Student: The target is a YCII-related domain-containing protein from the Terrabacteria group.

Target sequence: MALFAVAITFVEDEERRLKVRPTHREYLQTLLDAGKLHESGPYTDDSGALLIYDAENEAEVKEIVANDPYTAGGVIGDTTIKEWNVVFSRMKG

Starting antibody Fv: VH: QVQLVQSGSELKKPGASVRISCKASGYTFKDHFMNWVRQAPGQGLEWMGWINDLWDLTTYAQAFTGRFVFSLDTSVNTAYLQINSLEAGDTAVYYCARRIGYPPSALDYWGQGTLVTVSS VL: QSALTQPPSASGSPGQSVTISCTGTSSDIAGGLPVSWYQQHPGSAPKLIIYEASKRPSGVPDRFSGSKSGNTASLTVSGLQAEDEADYYCSSAASGGRAVFGGGTKLTVL

Co-folded model of the target and the binder:
């Protein structure tokens, strides 16, 4: 298992994003409960979001992103996936 | 059994409008994307876009952002494609097709197609 | 965005195997978005035969198989039969919740 930093940008269509967002948040809750989502949130300027996934490999992360309602709903502009080494953290365990 | 049943063929003059229906049965209509696909005579498949009730969203392919209008009537589980200001180049078979929601892309059930012929 | 590229035709003899390619870009196939394949006989609606690059819907014979590598997806039809003569289209999800089709490949069984 490894941590992956996923940065997404939102398309410039706030109405679309807000309509899909409840479904997206339900999906993220299922990932959080399954231990696959470490943490996530939109940037304060609403330009995009950072999502930290706990996954076996990048292929699993691509599948997680592909199944995200934001993908099907056309909310995501660009996606960047990077495997992430946590050197400093406030969180234990 | 999932079925998509489309209205019958249409013969129209340029400048007229047409409305094609696609009645769905055998699944929860609200949870899926209804796609429209065009096939001109002797040509390939051309994705036109989708409409979805769950999010109240419509997405058109760029070529179809003008005269083509998708709508739904969820009380009768029916999707509609309206084509306004018909041109001869609109002569084609139009299909409705259901998309599996996640991941997006597979069109697992198709209507039988509706031929629209536009001639002077 | 550009359509997916397929060869316009392919052929094989009964019992042989034929592979049809579908080449996309980093914004669709190479970007990890799912690929599907459709079979269309003349006068009929298309039928889904492969989804998520390599999965078969119920009722599709196992002589139809799919794979993906890099920006290219492949459909292989083994044990060719006369009924396999049809047009074959690939499709991929694309950014913005959109989809694209390839130009289609006419498969002839000789």
């Amino acid at each position: 298992m490894a941590l992956f930093a996923v940065a997404i940008t939102f398309v410039e269509d706030e109405e679309r994003r807000l309509k899909v967002r409840p479904t997206h948040r339900e999906y993220l809750q299922t990932l959080l409960d399954a231990g696959k989502l470490h943490e996530s949130g939109p940037y304060t300027d609403d330009s995009g979001a950072l999502l930290i996934y706990d996954a076996e490999n990048e292929a699993e992360v691509k599948e997680i992103v592909a199944n995200d309602p934001y993908t099907a709903g056309g909310v995501i502009g660009d996606t960047t996936i990077k495997e992430w080494n946590v050197v400093f953290s406030r969180m234990k365990g | 059994q999932v079925q998509l049943v489309q209205s019958g063929s249409e013969l129209k003059k340029p400048g007229a409008s047409v409305r094609i229906s696609c009645k769905a049965s055998g699944y929860t209509f609200k949870d899926h994307f209804m796609n429209w696909v065009r096939q001109a005579p002797g040509q390939g498949l051309e994705w036109m876009g989708w409409i979805n009730d769950l999010w109240d969203l419509t997405t058109y392919a760029q070529a179809f952002t003008g005269r083509f209008v998708f709508s739904l009537d969820t009380s009768v589980n029916t999707a509609y494609l309206q084509i306004n200001s018909l041109e001869a180049g609109d002569t084609a078979v139009y299909y409705c097709a259901r998309r599996i929601g996640y991941p997006p892309s597979a069109l697992d059930y198709w209507g039988q197609g509706t031929l629209v012929t536009v001639s002077s | 965005q550009s359509a997916l590229t397929q060869p316009p035709s392919a052929s094989g003899s009964p019992g042989q195997s034929v592979t049809i390619s579908c080449t996309g870009t980093s914004s669709d196939i190479a970007g990890g978005l799912p690929v599907s394949w459709y079979q269309q006989h003349p006068g009929s609606a298309p039928k889904l035969i492969i989804y998520e690059a390599s999965k078969r819907p119920s009722g599709v014979p196992d002589r139809f198989s799919g794979s993906k590598s890099g920006n290219t997806a492949s459909l292989t039809v083994s044990g060719l039969q006369a009924e396999d003569e049809a047009d074959y289209y690939c499709s991929s999800a694309a950014s913005g919740g959109r989809a694209v089709f390839g130009g289609g490949t006419k498969l002839t069984v000789l």

Tutor: All structures and binding changes here are computed predictions, with nothing measured at the bench.

Student: Numbering sequentially along the heavy chain (HC) and light chain (LC), the first candidate has HC Leu54Asn, HC Thr59Ser and LC Gly97Asn. Where is it predicted to land relative to the starting design, our reference?

Tutor: Far below it. In the reference, HC Thr59 hydrogen-bonds to target Arg16, HC Leu54 grazes target Thr23, and LC Gly97 lies lightly against target Thr71, Ala72 and Gly74. The candidate has no reliable bound arrangement, so its contacts cannot tell us which substitution matters.

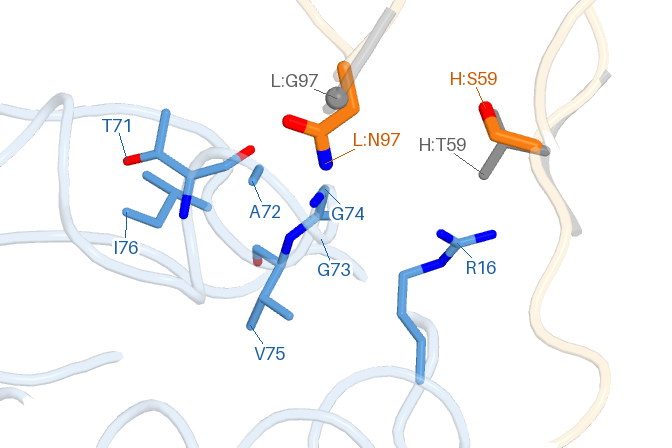
LC Gly97Asn and HC Thr59Ser are overlaid on the reference pose near target Arg16 and Thr71 to Ile76, with old side chains gray, new ones orange and target residues blue. These views use one predicted model apiece and draw its polar contacts as dashes; the text goes by what most predictions agree on, which may be fewer bonds.

Student: Is predicted binding weaker or stronger with HC Asp56Asn, HC Tyr102Trp and LC Gly97Glu?

Tutor: Much weaker, again without a dependable pose. HC Asp56 normally makes a salt bridge and a backbone hydrogen bond with target Lys19, while HC Tyr102 rests on target Pro69. Neutral asparagine cannot form that bridge, although the two bulkier replacements could also be responsible.

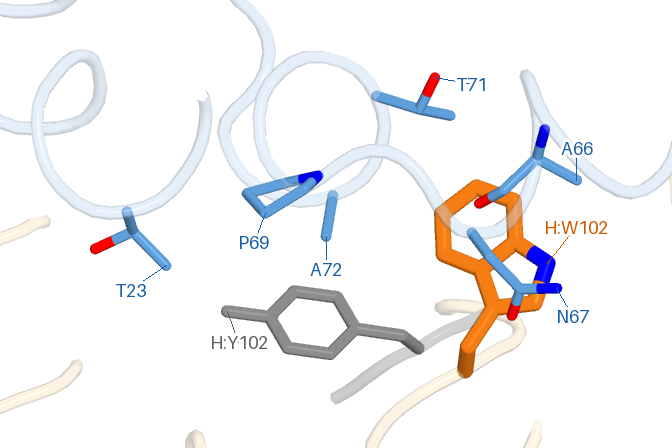
HC Tyr102Trp is superimposed on the reference pose near target Thr23, Asn67 and Pro69.

Student: Would I regret ordering HC Gly101Glu, HC Tyr102Trp and LC Gly96Gln?

Tutor: Probably; predicted binding gets worse. HC Trp102 keeps target Pro69 and adds Asn67, and LC Gln96 reaches target Val11, but HC Glu101 gives up glycine's light touch on target Ala72. The contacts hardly explain the decline. Perhaps these loops need the flexibility of glycine.

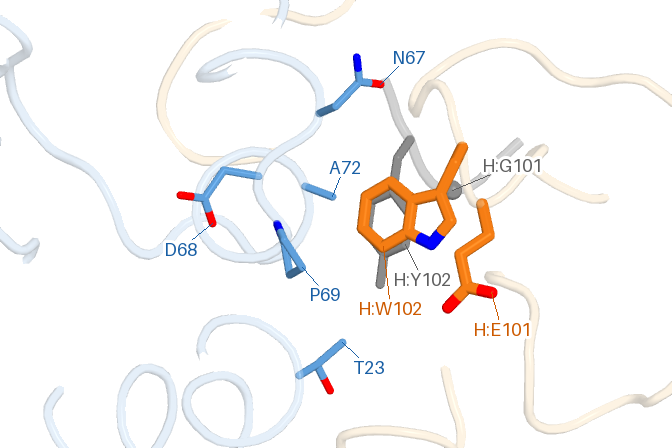
HC Tyr102Trp and Gly101Glu are shown with target Asn67, Pro69 and Ala72.

Student: True or false: HC Trp55Met, Gly101Phe and Pro103Phe would outperform the reference.

Tutor: False, they are predicted to underperform. HC Trp55 covers target Lys19, Val20, Thr23, Pro69, Ala72 and Gly73 and hydrogen-bonds to Thr23, whereas methionine keeps only Val20 and Pro69. HC Phe101 settles on target Ala72, but HC Phe103 loses target Ala66, and the Lys19 salt bridge disappears. A slim chain seems a poor stand-in for a broad ring.

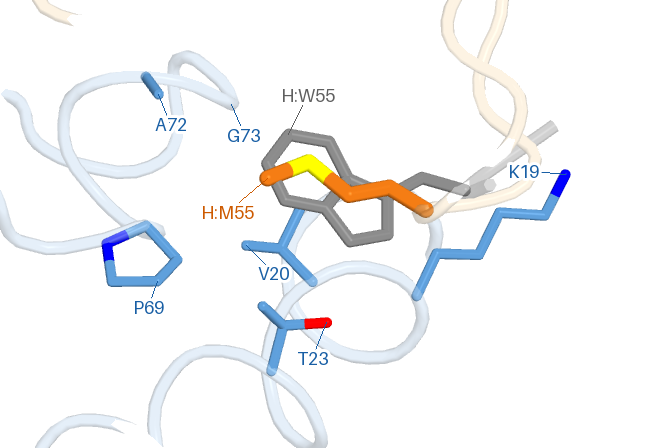
HC Trp55Met appears among target Lys19, Val20, Thr23 and Pro69.

Student: Where do the predictions place HC Lys30Thr, Thr58Asp and Pro103Thr?

Tutor: Above the reference, so this becomes the new one. HC position 30 has no lasting contact either way, and HC Asp58 keeps the backbone hydrogen bond to target Arg16. HC Thr103 lets go of target Ala66, and HC Arg99 loses its bond to target Ala72. These contacts don't account for the gain. Extra negative charge may suit target Arg16 and Lys19, though no new salt bridge appears.

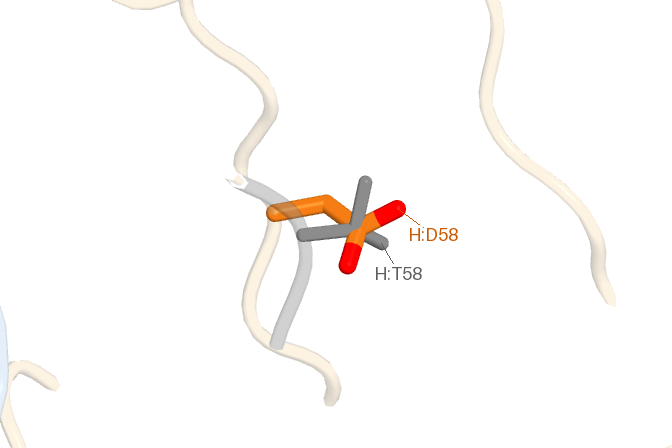
HC Thr58Asp is shown with no target residue near enough to be drawn.

Student: Weaker or stronger with HC Asp56Ser, HC Leu57Ile and LC Leu33Phe?

Tutor: Weaker, by prediction. HC Ser56 keeps the backbone bond to target Lys19 but lacks the salt bridge. HC Ile57 lies against target Arg16 and Lys19 as leucine does, while LC Phe33 drops target Ala66. The missing charge is a plausible cost, amid other shifts around the interface.

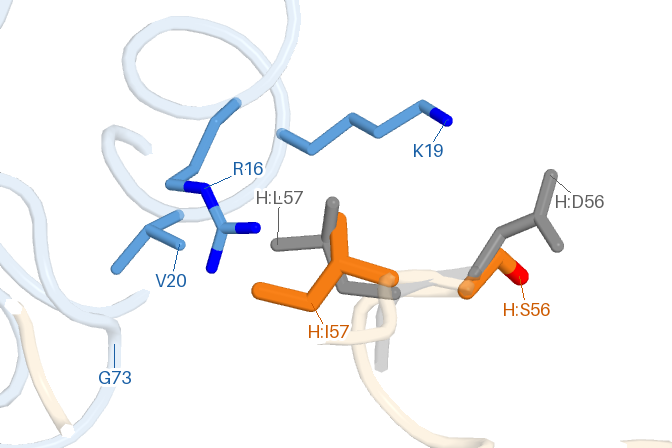
HC Leu57Ile and Asp56Ser are drawn beside target Arg16, Lys19 and Val20.

Student: Would I regret choosing HC Arg99Gln, HC Tyr102Phe and LC Ala93Gly?

Tutor: No, predicted binding improves, and all three carry forward into the reference. HC Phe102 stays on target Thr23 and Pro69, though not Ala72, suggesting that the ring does the work without a hydroxyl. HC Gln99 loses arginine's faint contact with target Ala72, and LC position 93 remains uninvolved. Nothing in the contacts identifies the source of the gain.

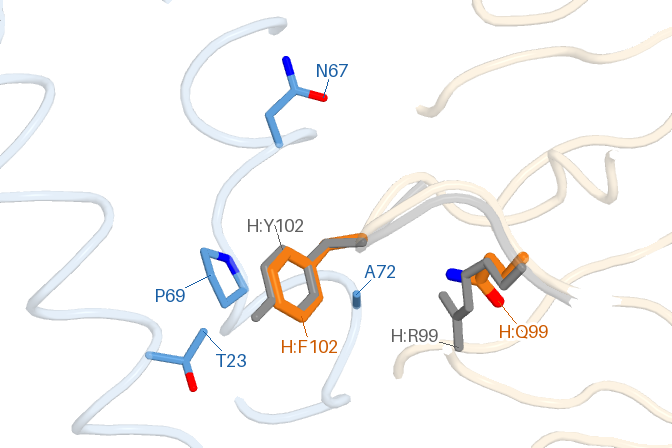
HC Tyr102Phe and Arg99Gln appear with target Thr23, Pro69 and Ala72.

Student: True or false: HC Asp56Tyr, HC Thr59Asp and LC Glu52Asp would beat this reference.

Tutor: False, they are expected to fall far short. HC Tyr56 retains only the backbone bond to target Lys19. HC Asp59 loses threonine's hydrogen bond to target Arg16, so an opposite charge is no guarantee of pairing. LC position 52 has no stable contact before or after, which makes the HC losses the likelier cause.

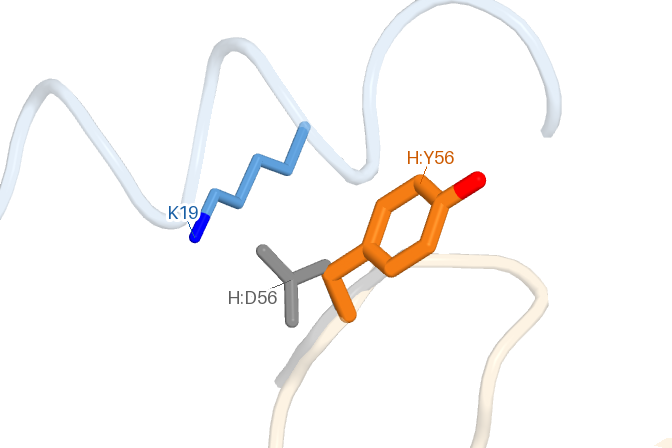
HC Asp56Tyr is shown next to target Lys19.

Student: Where does a candidate with HC Trp55Phe, Asp56Glu and Thr59Ile land?

Tutor: Below the reference in predicted binding. HC Phe55 still meets target Lys19, Val20 and Thr23, but loses Pro69, Gly73 and the Thr23 hydrogen bond. HC Glu56 keeps the charge yet makes no salt bridge, perhaps because it is too long. HC Ile59 merely leans on target Arg16. Each substitution looks modest, but each removes a polar interaction.

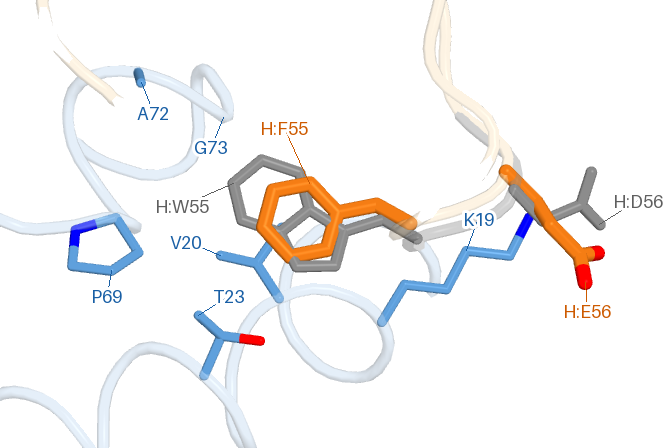
HC Trp55Phe and Asp56Glu are drawn with target Lys19, Val20, Thr23 and Pro69.

Student: Do HC Asp56Phe, HC Thr59Lys and LC Gly96Ile make it weaker or stronger?

Tutor: Far weaker, as modelled. HC Phe56 trades its salt bridge and hydrogen bond for simple packing against target Lys19. HC Lys59 abandons target Arg16, whose positive charge may repel it, and only brushes Ala72. LC Ile96 shifts a marginal contact from target Gly74 to Thr71 and Ala72, which offers little in return.

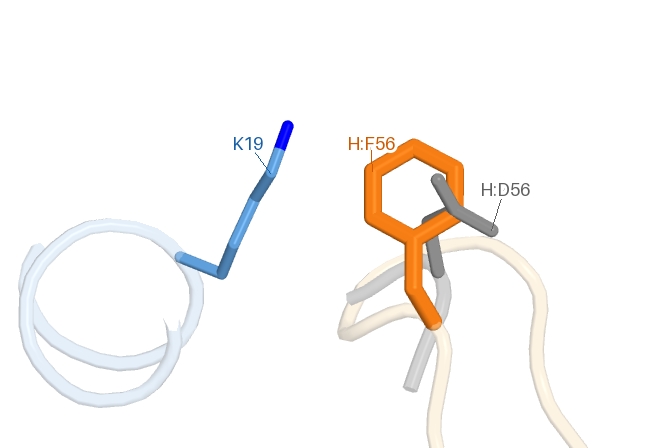
HC Asp56Phe sits beside target Lys19.

Student: Is the combination of HC Thr59Ile, Phe102Arg and Thr103Asn an order I'd regret?

Tutor: Probably; binding is predicted to decline. HC Ile59 again lacks the hydroxyl for bonding to target Arg16. HC Arg102 keeps target Pro69 and bonds to the backbone of Asn67, but leaves Thr23, while HC Asn103 makes no lasting contact. The new bond apparently doesn't cover the losses.

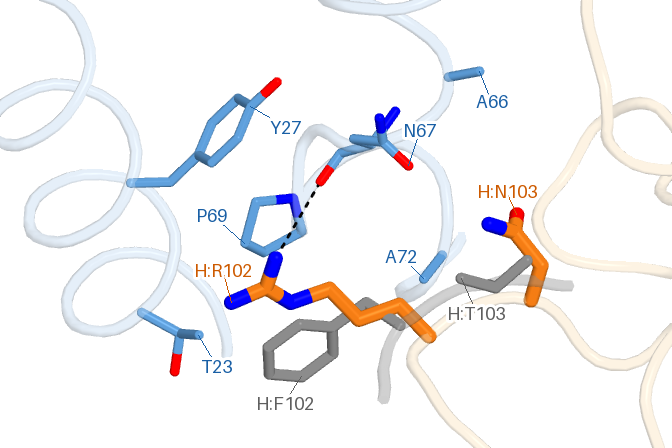
HC Phe102Arg and Thr103Asn are shown with target Thr23, Asn67 and Pro69.

Student: True or false: HC Phe33Arg, HC Phe102Met and LC Gly97Asn would outperform the reference.

Tutor: False, they are predicted to do much worse, with no trustworthy pose. The candidate removes the HC Phe33 ring near target Ala72 and the HC Phe102 ring on target Thr23 and Pro69. It is also another steep drop involving LC Gly97, though I cannot apportion blame.

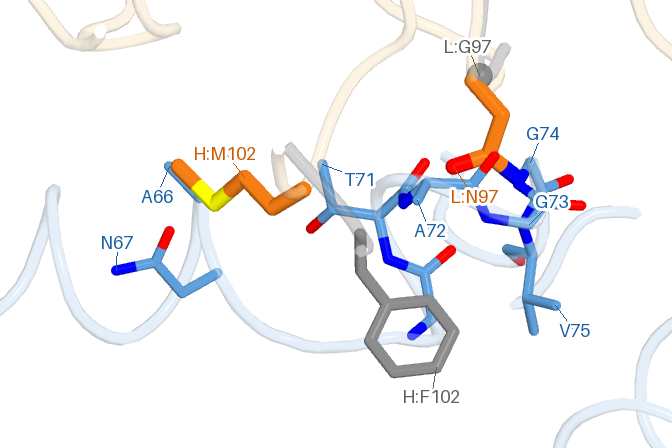
HC Phe102Met and LC Gly97Asn are overlaid on the reference pose near target Asn67, Thr71, Ala72 and Gly74.

Student: Where do HC Asn52Phe, Leu54Lys and Pro104Ile put the binder?

Tutor: Above the reference in the predictions, and this candidate replaces it. HC Ile104 extends proline's contact with target Ala72 to Thr71, plausibly a good fit of branched hydrocarbon against methyl groups. HC Lys54 still grazes target Thr23 and now approaches the oppositely charged Glu26. HC position 52 stays out of steady contact, and HC Trp55 loses target Lys19. The credit belongs to the set.

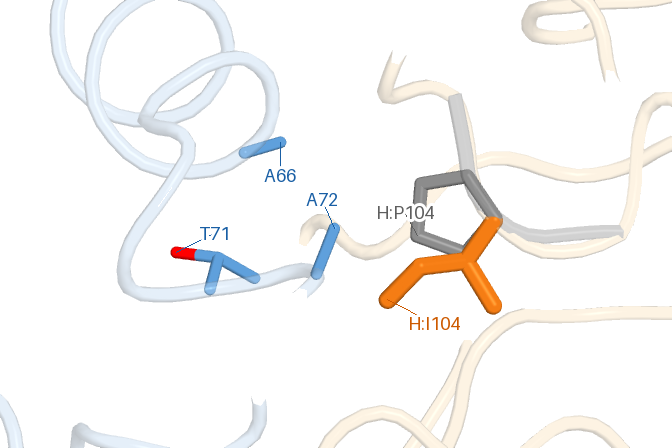
HC Pro104Ile is drawn with target Ala66, Thr71 and Ala72.

Student: Weaker or stronger with HC Trp55Gln, Phe102Trp and Ile104Tyr?

Tutor: Much weaker, computationally. HC Gln55 preserves the hydrogen bond to target Thr23 but packs only against Val20, losing Pro69 and Gly73. HC Trp102 gives up target Ala72, which phenylalanine reaches in this reference, and HC Tyr104 gives up target Thr71. I infer that tryptophan's broad surface at HC position 55 matters beyond its hydrogen bond.

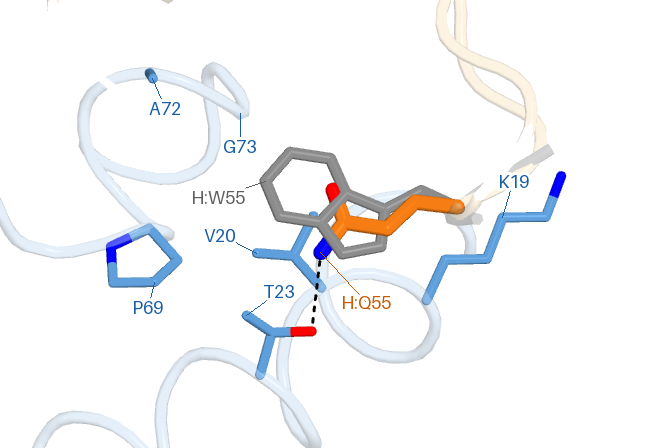
HC Trp55Gln appears among target Val20, Thr23, Pro69 and Gly73.

Student: Would I regret HC Phe102Tyr, HC Ile104Ser and LC Gly96Asp?

Tutor: Not really; predicted binding is about the same, and the reference stays. HC Tyr102 holds target Thr23 and Pro69 without Ala72, HC Ser104 loses target Thr71 and Ala72, and LC Asp96 only skims the surface. Added contacts, including HC Trp55 on target Ala72 and HC Thr103 on target Asn67, may compensate. So HC Ile104 looks dispensable in this setting.

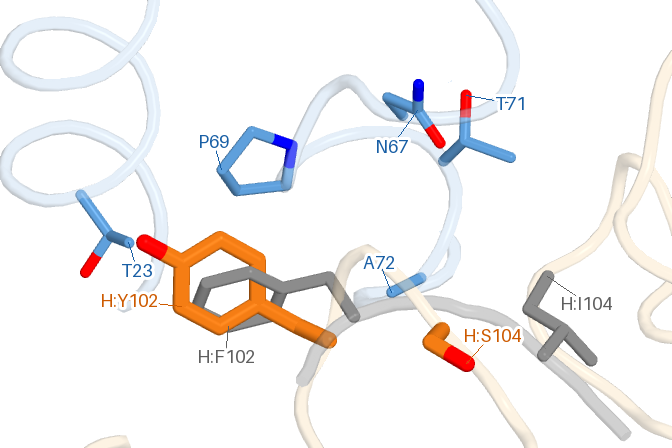
HC Phe102Tyr and Ile104Ser are shown with target Thr23, Pro69, Thr71 and Ala72.

Student: True or false: HC Lys54Leu, LC Gly32Glu and LC Gly97Asn would bind better than the reference.

Tutor: False, the prediction is far worse. HC Leu54 loses the light contact with target Glu26, and LC Glu32 skirts target Lys62 and Ala66 just as glycine does. LC Asn97 presses against target Ala72 and Gly74, while HC Asp58 and Thr59 lose their bonds to target Arg16. A side chain where glycine fits may nudge the binder out of position.

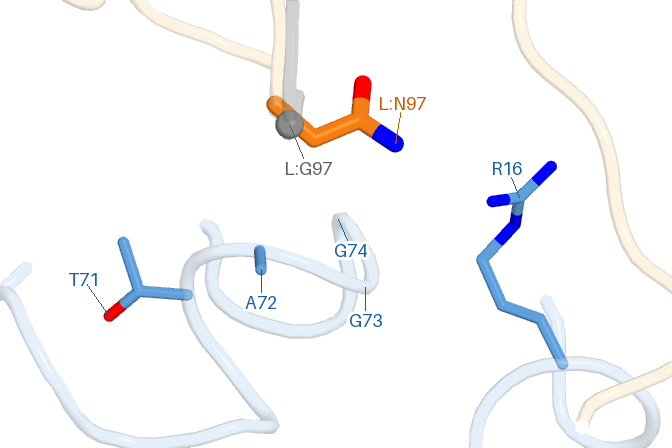
LC Gly97Asn is drawn with target Arg16, Thr71, Ala72 and Gly74.

Student: Where is HC Lys54Leu with HC Asp58Ser and LC Pro34Tyr expected to land?

Tutor: On par, so the reference is kept. HC Leu54 again loses target Glu26, and HC Ser58 keeps the backbone bond to target Arg16. Where proline hardly reaches target Ala66, LC Tyr34 packs against it and Asn67 and hydrogen-bonds to Asn67, without a net gain. Since HC Leu54 is tolerated here, the previous drop more likely comes from that candidate's LC substitutions.

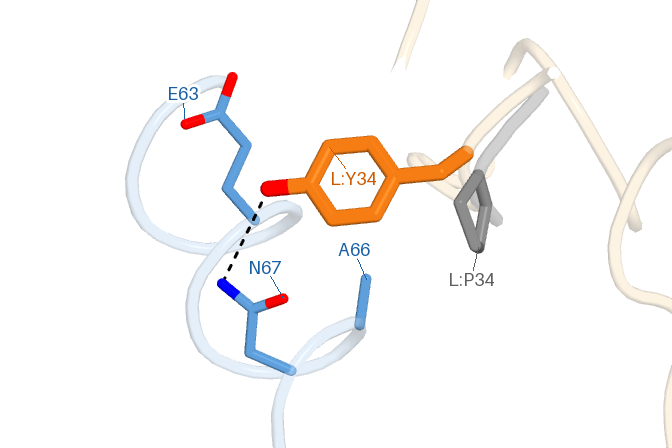
LC Pro34Tyr appears beside target Glu63, Ala66 and Asn67.

Student: Which design is best overall?

Tutor: The one carrying HC Lys30Thr, Asn52Phe, Leu54Lys, Thr58Asp, Arg99Gln, Tyr102Phe, Pro103Thr and Pro104Ile, plus LC Ala93Gly. It is predicted to bind far better than the start, with a confidently modelled interface.

Its sequence is: VH: QVQLVQSGSELKKPGASVRISCKASGYTFTDHFMNWVRQAPGQGLEWMGWIFDKWDLDTYAQAFTGRFVFSLDTSVNTAYLQINSLEAGDTAVYYCARQIGFTISALDYWGQGTLVTVSS VL: QSALTQPPSASGSPGQSVTISCTGTSSDIAGGLPVSWYQQHPGSAPKLIIYEASKRPSGVPDRFSGSKSGNTASLTVSGLQAEDEADYYCSSGASGGRAVFGGGTKLTVL

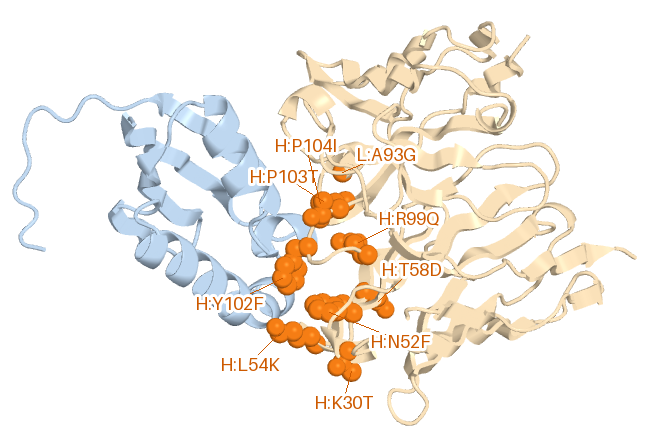
The final complex shows the target in pale blue, the binder in pale orange and side chains that differ from the start as orange spheres.

Student: What does this target want from a binder?

Tutor: The predictions favor a core in the second HC binding loop. Trp55 covers target Val20, Thr23, Pro69 and Gly73 and hydrogen-bonds to Thr23, flanked by HC Trp50 and Leu57. The short, acidic HC Asp56 pairs with target Lys19, and HC Thr59 bonds to target Arg16. HC position 58 binds through a backbone bond and accepts several small polar residues.

In the third HC loop, they favor phenylalanine or tyrosine at 102 against target Thr23 and Pro69. Isoleucine at HC 104 suits target Thr71 and Ala72 but seems optional.

Substitutions always come in groups here, so single-position lessons are inferences. Still, the predictions argue against replacing HC Trp55, Asp56 or Thr59, even conservatively, against tryptophan, arginine or methionine at HC 102, and against enlarging LC Gly97.